Student: What is the target, and where does the binder sit?

Tutor: It is a DUF4288 domain-containing protein from Gammaproteobacteria, possibly just one domain of it. The binder is a nanobody, modelled against a site made of several helices and nearby loops.

Student: Here are the sequences, each numbered sequentially, without an antibody numbering scheme.

Target: MLGLVKGNDQTIGFVYYCLLCGVINMDEVNRWAEKVIGENEVSDLPDYIFDLIDFKGEVTELRRLIGLFPSWECTKAQDRAVCGIAVKRGEKLSQDDVSFNEEQALEALKKHPEIEKLFRETFPFIDL

Starting nanobody: EVQLVESGGGLVQAGGSLRLSCVASGIDFNMIKMAWYRQPPGNERDWVATIRVGDTSYADSVKGRFTVSRDNAKNTLYLQMNSLEPEDTATYYCWDKFLLIWGQGTLVTVSS

The two are predicted to dock like this:
């Protein structure tokens, strides 16, 4: 299934998680929505996807637009691997967010290729 | 509507302990990434501790004295504060970093 609706929301959950963690930006959310529309039948998509292609509002408005609390389940090692993607994209990790450093995050990413694969499949337009 | 409500603050003598609670309401809520902040009287809000999927981190000023934890079944975040000092006097706030929402705060006063 597409993972875009309450009860089966892991895809939008991963996108939202990446946005809030600073791994992607809002323009990349817009482009992800364009990809989703291009890959699927219009009748299979929730309405909010179409609103996302040009959404420029605040992150709090994004949650209201989606109309659910998106969630993505992961282990603590996989969460660290997501931080590793942010580091590969040039982000710095801060002490008020994580207890580990950039090297540890990159190592977790190497140990969890399923996370890098998921990211590349979700955002094929991002050169990682 | 998701709300965060802190409790457990109060007056305590230096060297004492308090346990703060932050209860989240809203059945779609999950506590993936939560933090405690504090605002000393007349000062800005300072980071205290963060908890995320199995990882905890602490400000240097509280390491070894404070412990953050959570009970996802109860939608509750905790801050155990030991060896309290007058400098720990502040309004303590919980913060959901995923939803970008604050609690209303609970006052802790540490007397010498």
């Amino acid at each position: 299934m597409l993972g875009l609706v309450k009860g089966n929301d892991q895809t939008i959950g991963f996108v939202y998680y990446c946005l809030l963690c600073g791994v992607i930006n809002m323009d990349e959310v817009n482009r992800w929505a364009e990809k989703v529309i291009g890959e699927n039948e219009v009748s299979d998509l929730p309405d909010y996807i179409f609103d996302l292609i040009d959404f420029k509002g605040e992150v709090t408005e994004l949650r209201r637009l989606i109309g659910l609390f998106p969630s993505w389940e992961c282990t603590k090692a996989q969460d660290r691997a997501v931080c590793g993607i942010a580091v590969k994209r040039g982000e710095k990790l801060s002490q008020d967010d994580v207890s580990f450093n950039e090297e540890q995050a990159l190592e977790a990413l190497k140990k969890h290729p399923e996370i890098e694969k998921l990211f590349r499949e979700t955002f094929p337009f991002i050169d990682l | 509507e998701v709300q965060l409500v802190e409790s457990g603050g109060g007056l305590v003598q230096a060297g004492g302990s308090l346990r703060l609670s932050c209860v989240a309401s809203g059945i779609d809520f999950n506590m993936i990434k939560m933090a405690w902040y504090r605002q000393p009287p007349g000062n800005e809000r300072d980071w205290v501790a963060t908890i995320r999927v199995g990882d905890t981190s602490y400000a240097d000023s509280v390491k070894g004295r404070f412990t953050v934890s959570r009970d996802n079944a109860k939608n509750t975040l905790y801050l155990q504060m030991n060896s309290l000092e007058p400098e720990d006097t502040a309004t303590y706030y919980c913060w959901d970093k995923f939803l970008l929402i604050w609690g209303q705060g609970t006052l802790v006063t540490v007397s010498s």

Tutor: All structures and effects on binding here are computed, not measured. Each trial edits the parent, meaning the best design so far. Edits are always in the nanobody, and I flag the target's residues as such.

Student: What does the first trial, D28P/L99A, do?

Tutor: It is predicted to be neutral, so the parent stays. In CDR1, proline packs against target F69, which aspartate only grazed. In CDR3, alanine gives up leucine's contact with that ring but gains a backbone hydrogen bond to target R63. Gains and losses may cancel.

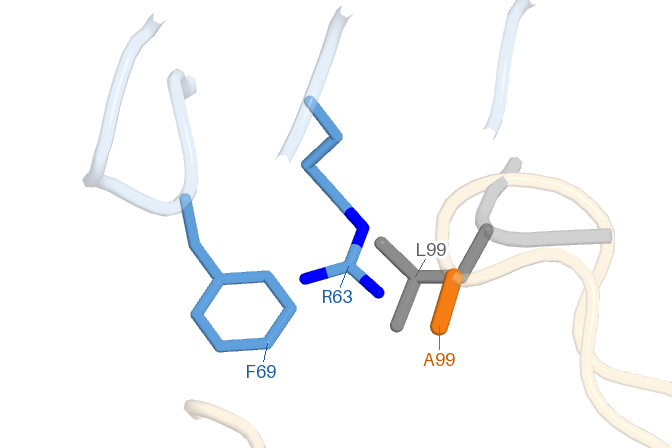
L99A near target R63 and F69, with the old side chain gray, the new one orange and target residues blue. Each close-up shows one of several predicted models, with close polar atoms joined by dashes; the discussion ignores those that don't recur across predictions.

Student: What about R52S/L100T?

Tutor: The modelled interface deteriorates sharply, and no reliable pose emerges. In the parent, R52 in CDR2 forms salt bridges with target D79 and D97, while L100 in CDR3 rests on target V59 and T60. Short polar replacements probably serve these roles poorly, though either edit could be responsible.

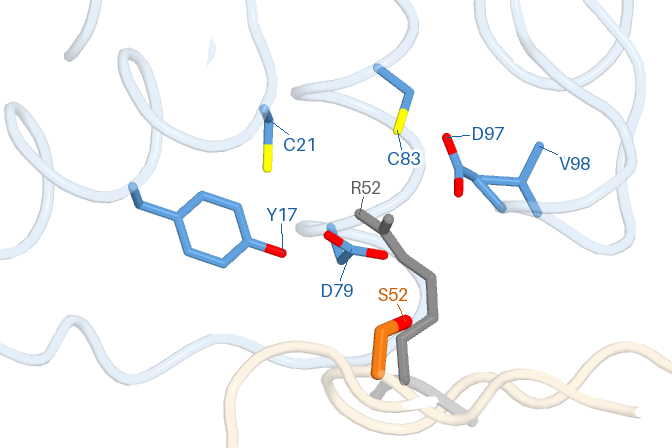
R52S with target D79, D97 and V98.

Student: And F98W?

Tutor: Predicted affinity holds steady. Tryptophan keeps this CDR3 position's packing on target Y16, Y17 and L20, and reaches target P70 and S71, hydrogen bonding to the proline's backbone. Binder I32 loses target Y17, however. The larger ring fits without apparent profit.

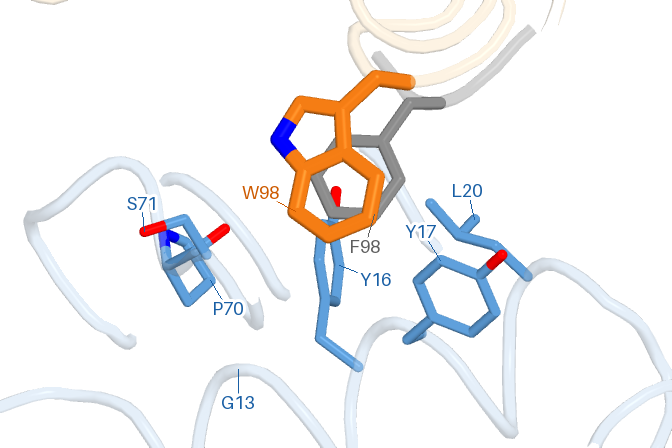
F98W among target Y16, Y17, L20, P70 and S71.

Student: How does D55N fare?

Tutor: It is predicted to be deleterious. The CDR2 aspartate hydrogen bonds to the side chain and backbone of target S99. Asparagine loses those bonds and lies against target K76 and F100. With target K76 and R80 nearby, removing a negative charge plausibly costs something too.

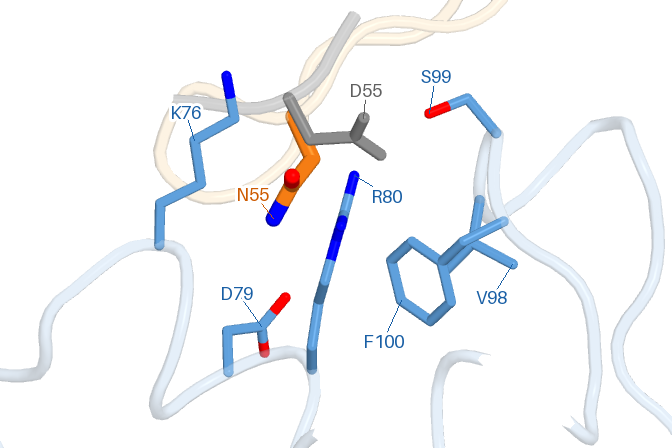
D55N near target K76, R80, S99 and F100.

Student: What happens with T50S/D55E/F98S?

Tutor: Predicted affinity falls. Glutamate gains a salt bridge to target R80 but loses the bond to target S99's backbone. S50 in CDR2 still bonds to target D96's backbone but no longer packs on target D97, and S98 leaves target Y16 and Y17. Lost packing may outweigh the new charge pair.

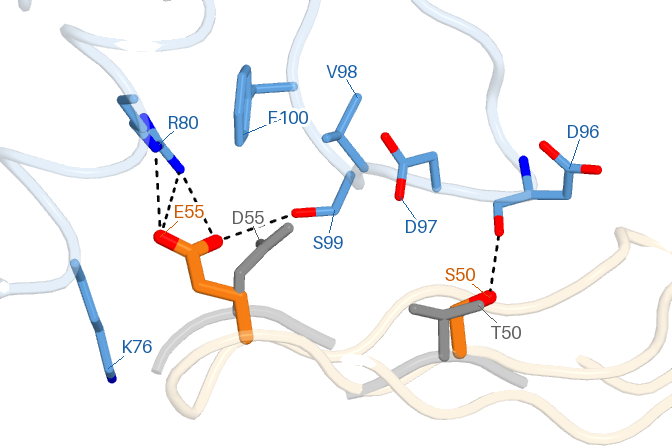
D55E and T50S with target K76, R80, D96, D97 and S99.

Student: Next is V53F.

Tutor: The modelled interface improves, and this becomes the parent. Phenylalanine keeps valine's contacts from CDR2 to target T75, K76 and D79, and extends to target C74. Binder D55 also trades its hydrogen bonds to target S99 for salt bridges with target K76 and R80. The broad ring may cover this surface better and help seat the loop.

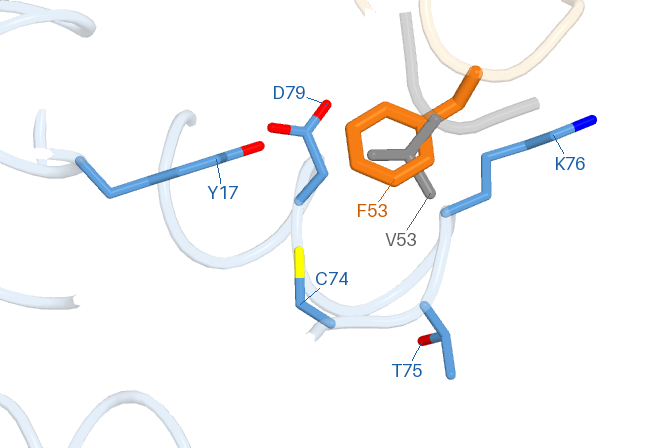
V53F against target C74, T75, K76 and D79.

Student: What about I27V/R52T/F98V?

Tutor: Together they are predicted to be deleterious. T52 loses arginine's salt bridges, although binder K33 picks up target D79. V98 still packs on target L20 but swaps packing on target Y16 for a backbone hydrogen bond, and V27 in CDR1 loses a faint contact with target F69. I suspect the missing arginine, but it isn't isolated.

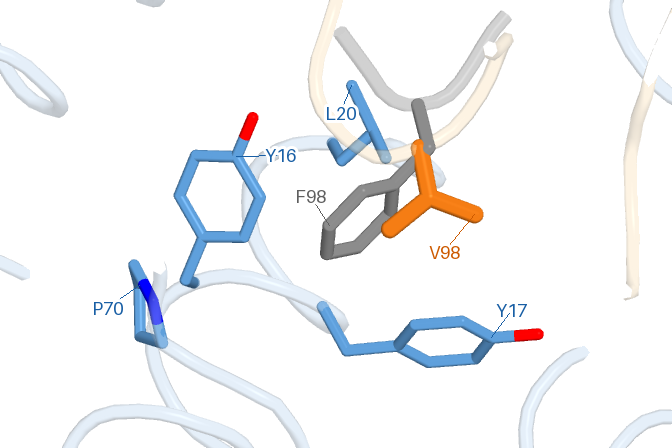
F98V beside target Y16, Y17 and L20.

Student: And D28Y/R52H/T56D?

Tutor: Predicted affinity falls steeply. Histidine hydrogen bonds to target D79 and the backbone of target D97, but forms no salt bridges. Y28 finds no stable partner, and position 56 in CDR2 only skims target S99, as before. A shorter, mostly uncharged histidine seems a poor substitute between acidic residues, though the other edits may contribute.

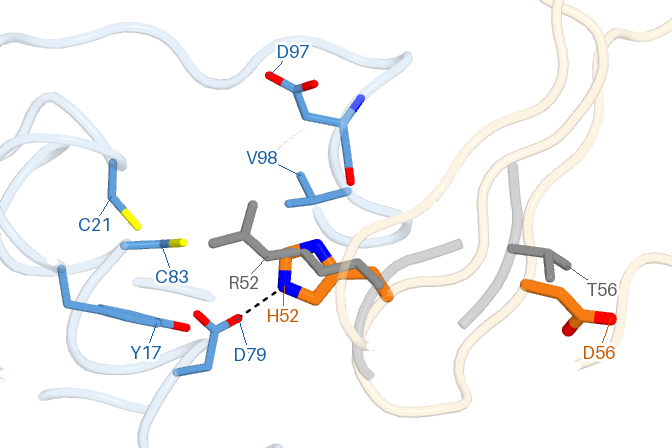
R52H with target D79, D97 and V98.

Student: What does T50K/D55Q do?

Tutor: It is predicted to be strongly deleterious, leaving no trustworthy pose. Lysine may be too long where threonine bonds to target D96's backbone, and glutamine lacks the charge that pairs with target K76 and R80. Both explanations are inferred from the parent alone.

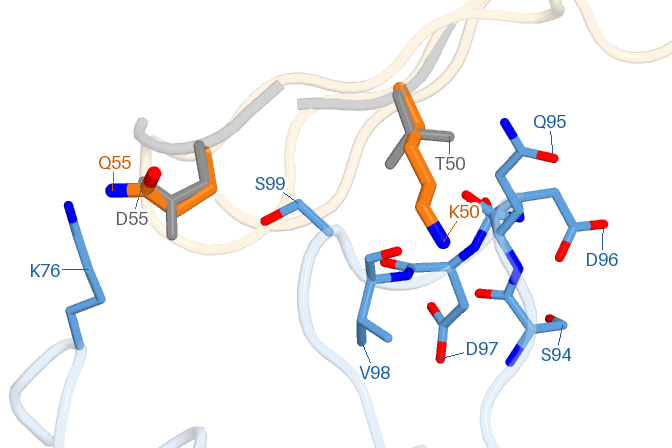
D55Q and T50K laid onto the parent's pose, near target K76, D96 and S99.

Student: How about G54T?

Tutor: The prediction is neutral, so it isn't kept. Threonine adds a hydrogen bond from CDR2 to target K76 where glycine had no lasting contact, and binder D55 regains target S99. Such bonds may do little more than replace bonds to water.

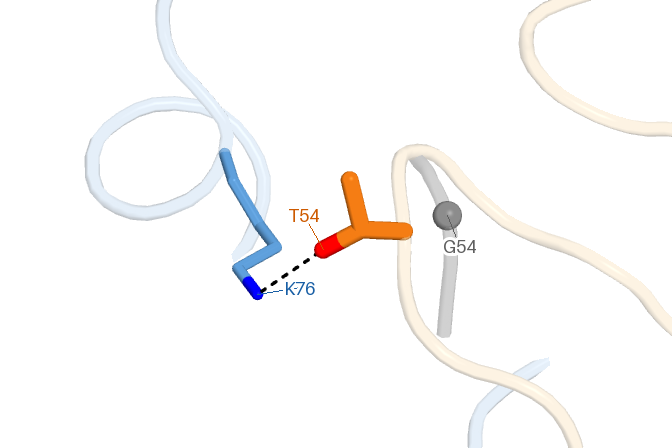
G54T beside target K76.

Student: And F98L?

Tutor: The modelled interface is essentially unchanged. Leucine packs on target Y17, whereas this parent's phenylalanine packs on target Y16 and L20. Given the tryptophan result, this patch seems to accept various sizeable hydrophobic side chains.

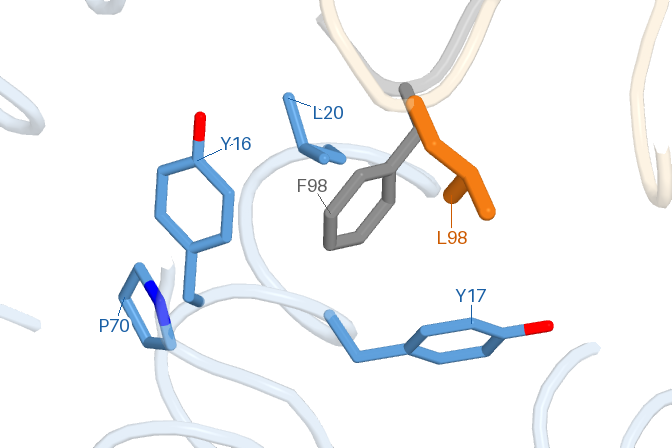
F98L near target Y16, Y17 and L20.

Student: What comes of F29S/K33S/L99G?

Tutor: Predicted affinity rises, and all three edits carry forward. In CDR1, F29 had no steady contact and K33 only brushed the target in this parent; the serines lightly touch target F69 and D97, respectively. G99 trades packing on target F69 for a backbone hydrogen bond to target R63. Binder K97 gains a bond to target L20's backbone, and binder F98 leaves target Y16 and meets target C21. Less bulk may let CDR3 settle differently, but no single edit can take the credit.

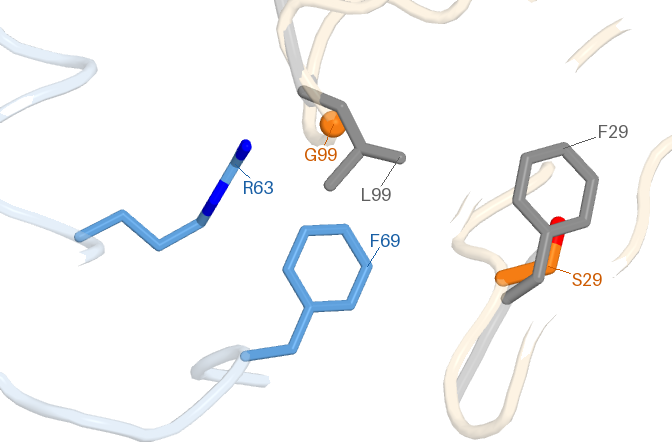
L99G and F29S with target R63 and F69.

Student: Next is Y58I.

Tutor: It is predicted to be neutral, and the parent stands. Tyrosine had no persistent contact at this CDR2 position. Isoleucine hydrogen bonds to target Q95 through its backbone, which needs no particular side chain.

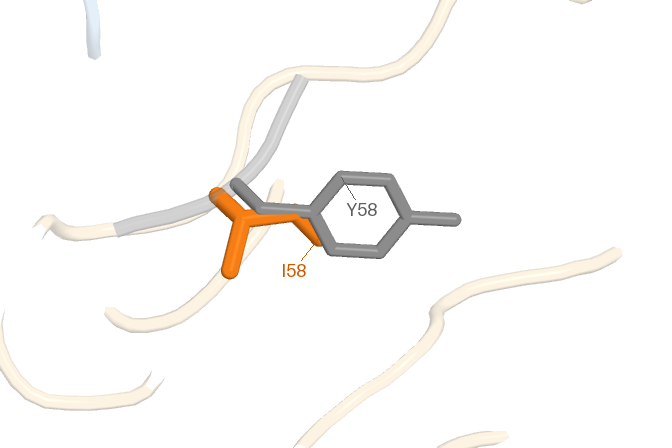
Y58I, with no target residue close enough to be drawn.

Student: What about G54T/L100Y?

Tutor: The pair is predicted to be beneficial and joins the parent. T54 again hydrogen bonds to target K76. Y100 keeps leucine's packing on target L20 and V59 but drops target T60. Since G54T was neutral on an earlier parent, tyrosine may be the contributor, but it isn't tried alone, and the contacts don't readily explain the gain.

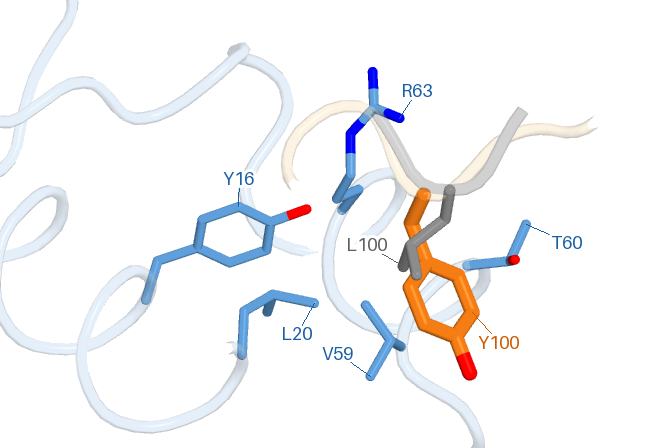
L100Y near target L20, V59, T60 and R63.

Student: And R52Q?

Tutor: Predicted affinity plunges, with no dependable pose. Glutamine can hydrogen bond, but it lacks the charge and reach with which arginine links target D79 and D97. This edit isolates position 52, and the result fits every earlier replacement there.

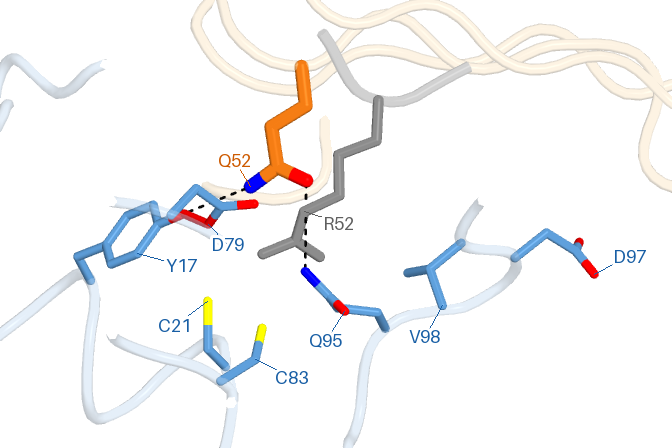
R52Q near target D79, D97 and V98.

Student: What happens with F53L/D55G?

Tutor: The modelled interface deteriorates greatly. Leucine retains target K76 but loses target T75 and D79. Glycine gives up the salt bridges to target K76 and R80 and hardly reaches target S99. Binder T54 makes new packing contacts, apparently too little to offset the missing ring and charge.

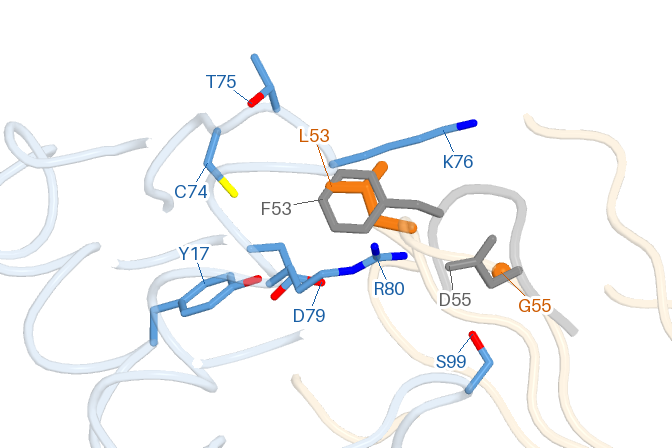
F53L and D55G with target T75, K76, D79, R80 and S99.

Student: How does S33D/K97E fare?

Tutor: It is predicted to be highly deleterious. D33 puts a negative charge close to target D97. In CDR3, E97 loses lysine's salt bridge to that same aspartate, its packing on target C21 and its bond to target L20's backbone. Both edits add acid near an acidic loop, so repulsion is a likely cause.

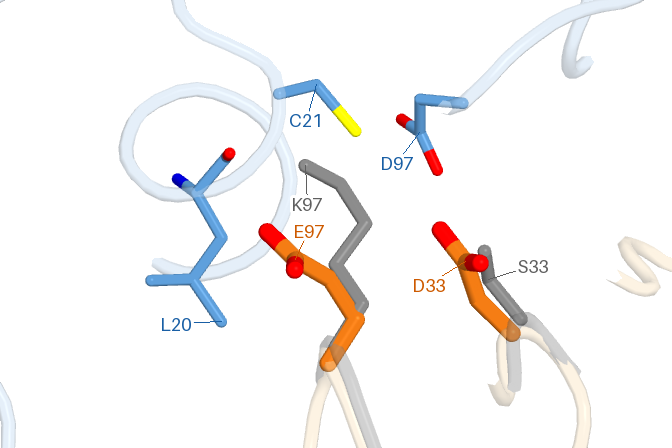
K97E and S33D near target L20, C21 and D97.

Student: What about F53I?

Tutor: Predicted affinity falls. Isoleucine touches target D79 but loses the ring's packing on target T75 and K76. As with valine, being hydrophobic seems insufficient here without the ring's breadth.

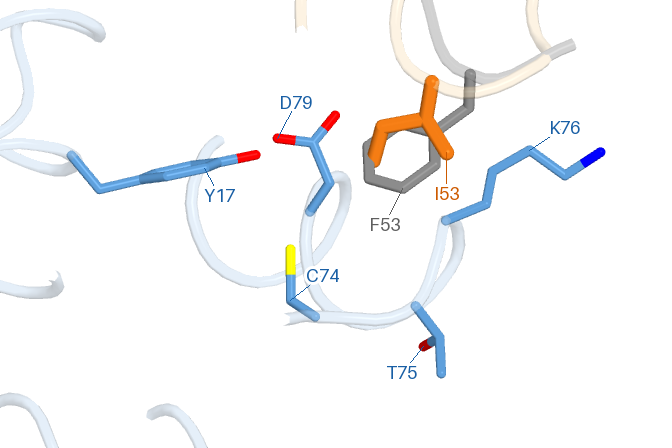
F53I near target T75, K76 and D79.

Student: And D28P by itself?

Tutor: The prediction is neutral, so the parent remains. Proline packs on target F69, as aspartate does in this parent, suggesting the contact isn't selective.

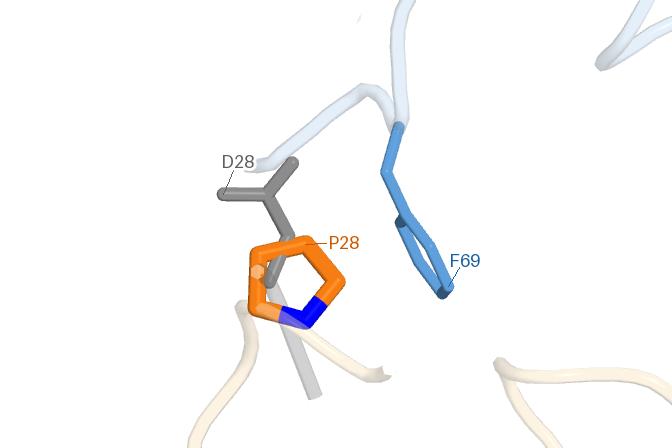
D28P beside target F69.

Student: Which design is best overall?

Tutor: The one carrying F29S/K33S/V53F/G54T/L99G/L100Y. Its pose is confidently modelled, and its predicted affinity is far above the starting nanobody's.

Final nanobody: EVQLVESGGGLVQAGGSLRLSCVASGIDSNMISMAWYRQPPGNERDWVATIRFTDTSYADSVKGRFTVSRDNAKNTLYLQMNSLEPEDTATYYCWDKFGYIWGQGTLVTVSS

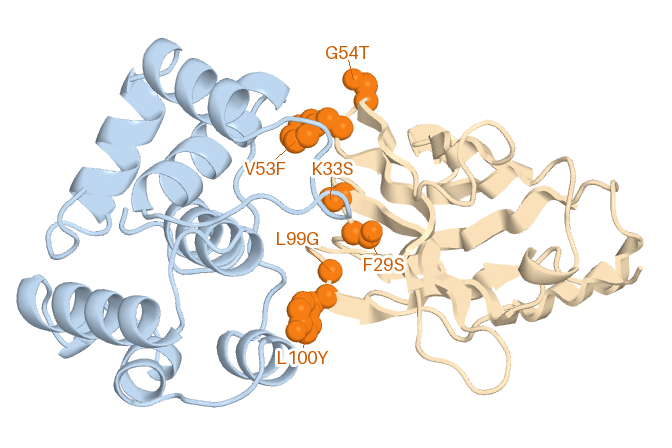
The final complex, with the target pale blue, the binder pale orange and side chains that differ from the start as orange spheres.

Student: So what does this target want from a binder?

Tutor: The predictions favor a CDR2 with arginine at 52 between target D79 and D97, an aromatic ring at 53 over target T75 and K76, and aspartate at 55 facing target K76 and R80. Binder T50 and the framework residues Y37 and W47 hold the target loop around D96.

In CDR3, they favor lysine at 97 and sizeable hydrophobic or aromatic residues at 98 and 100, against target Y17, L20 and V59. Small residues at 29, 33 and 99 are favored as a group. They disfavor replacing R52, shrinking F53, neutralizing D55 and bringing acids near target D97. An extra contact alone often leaves predicted affinity unchanged.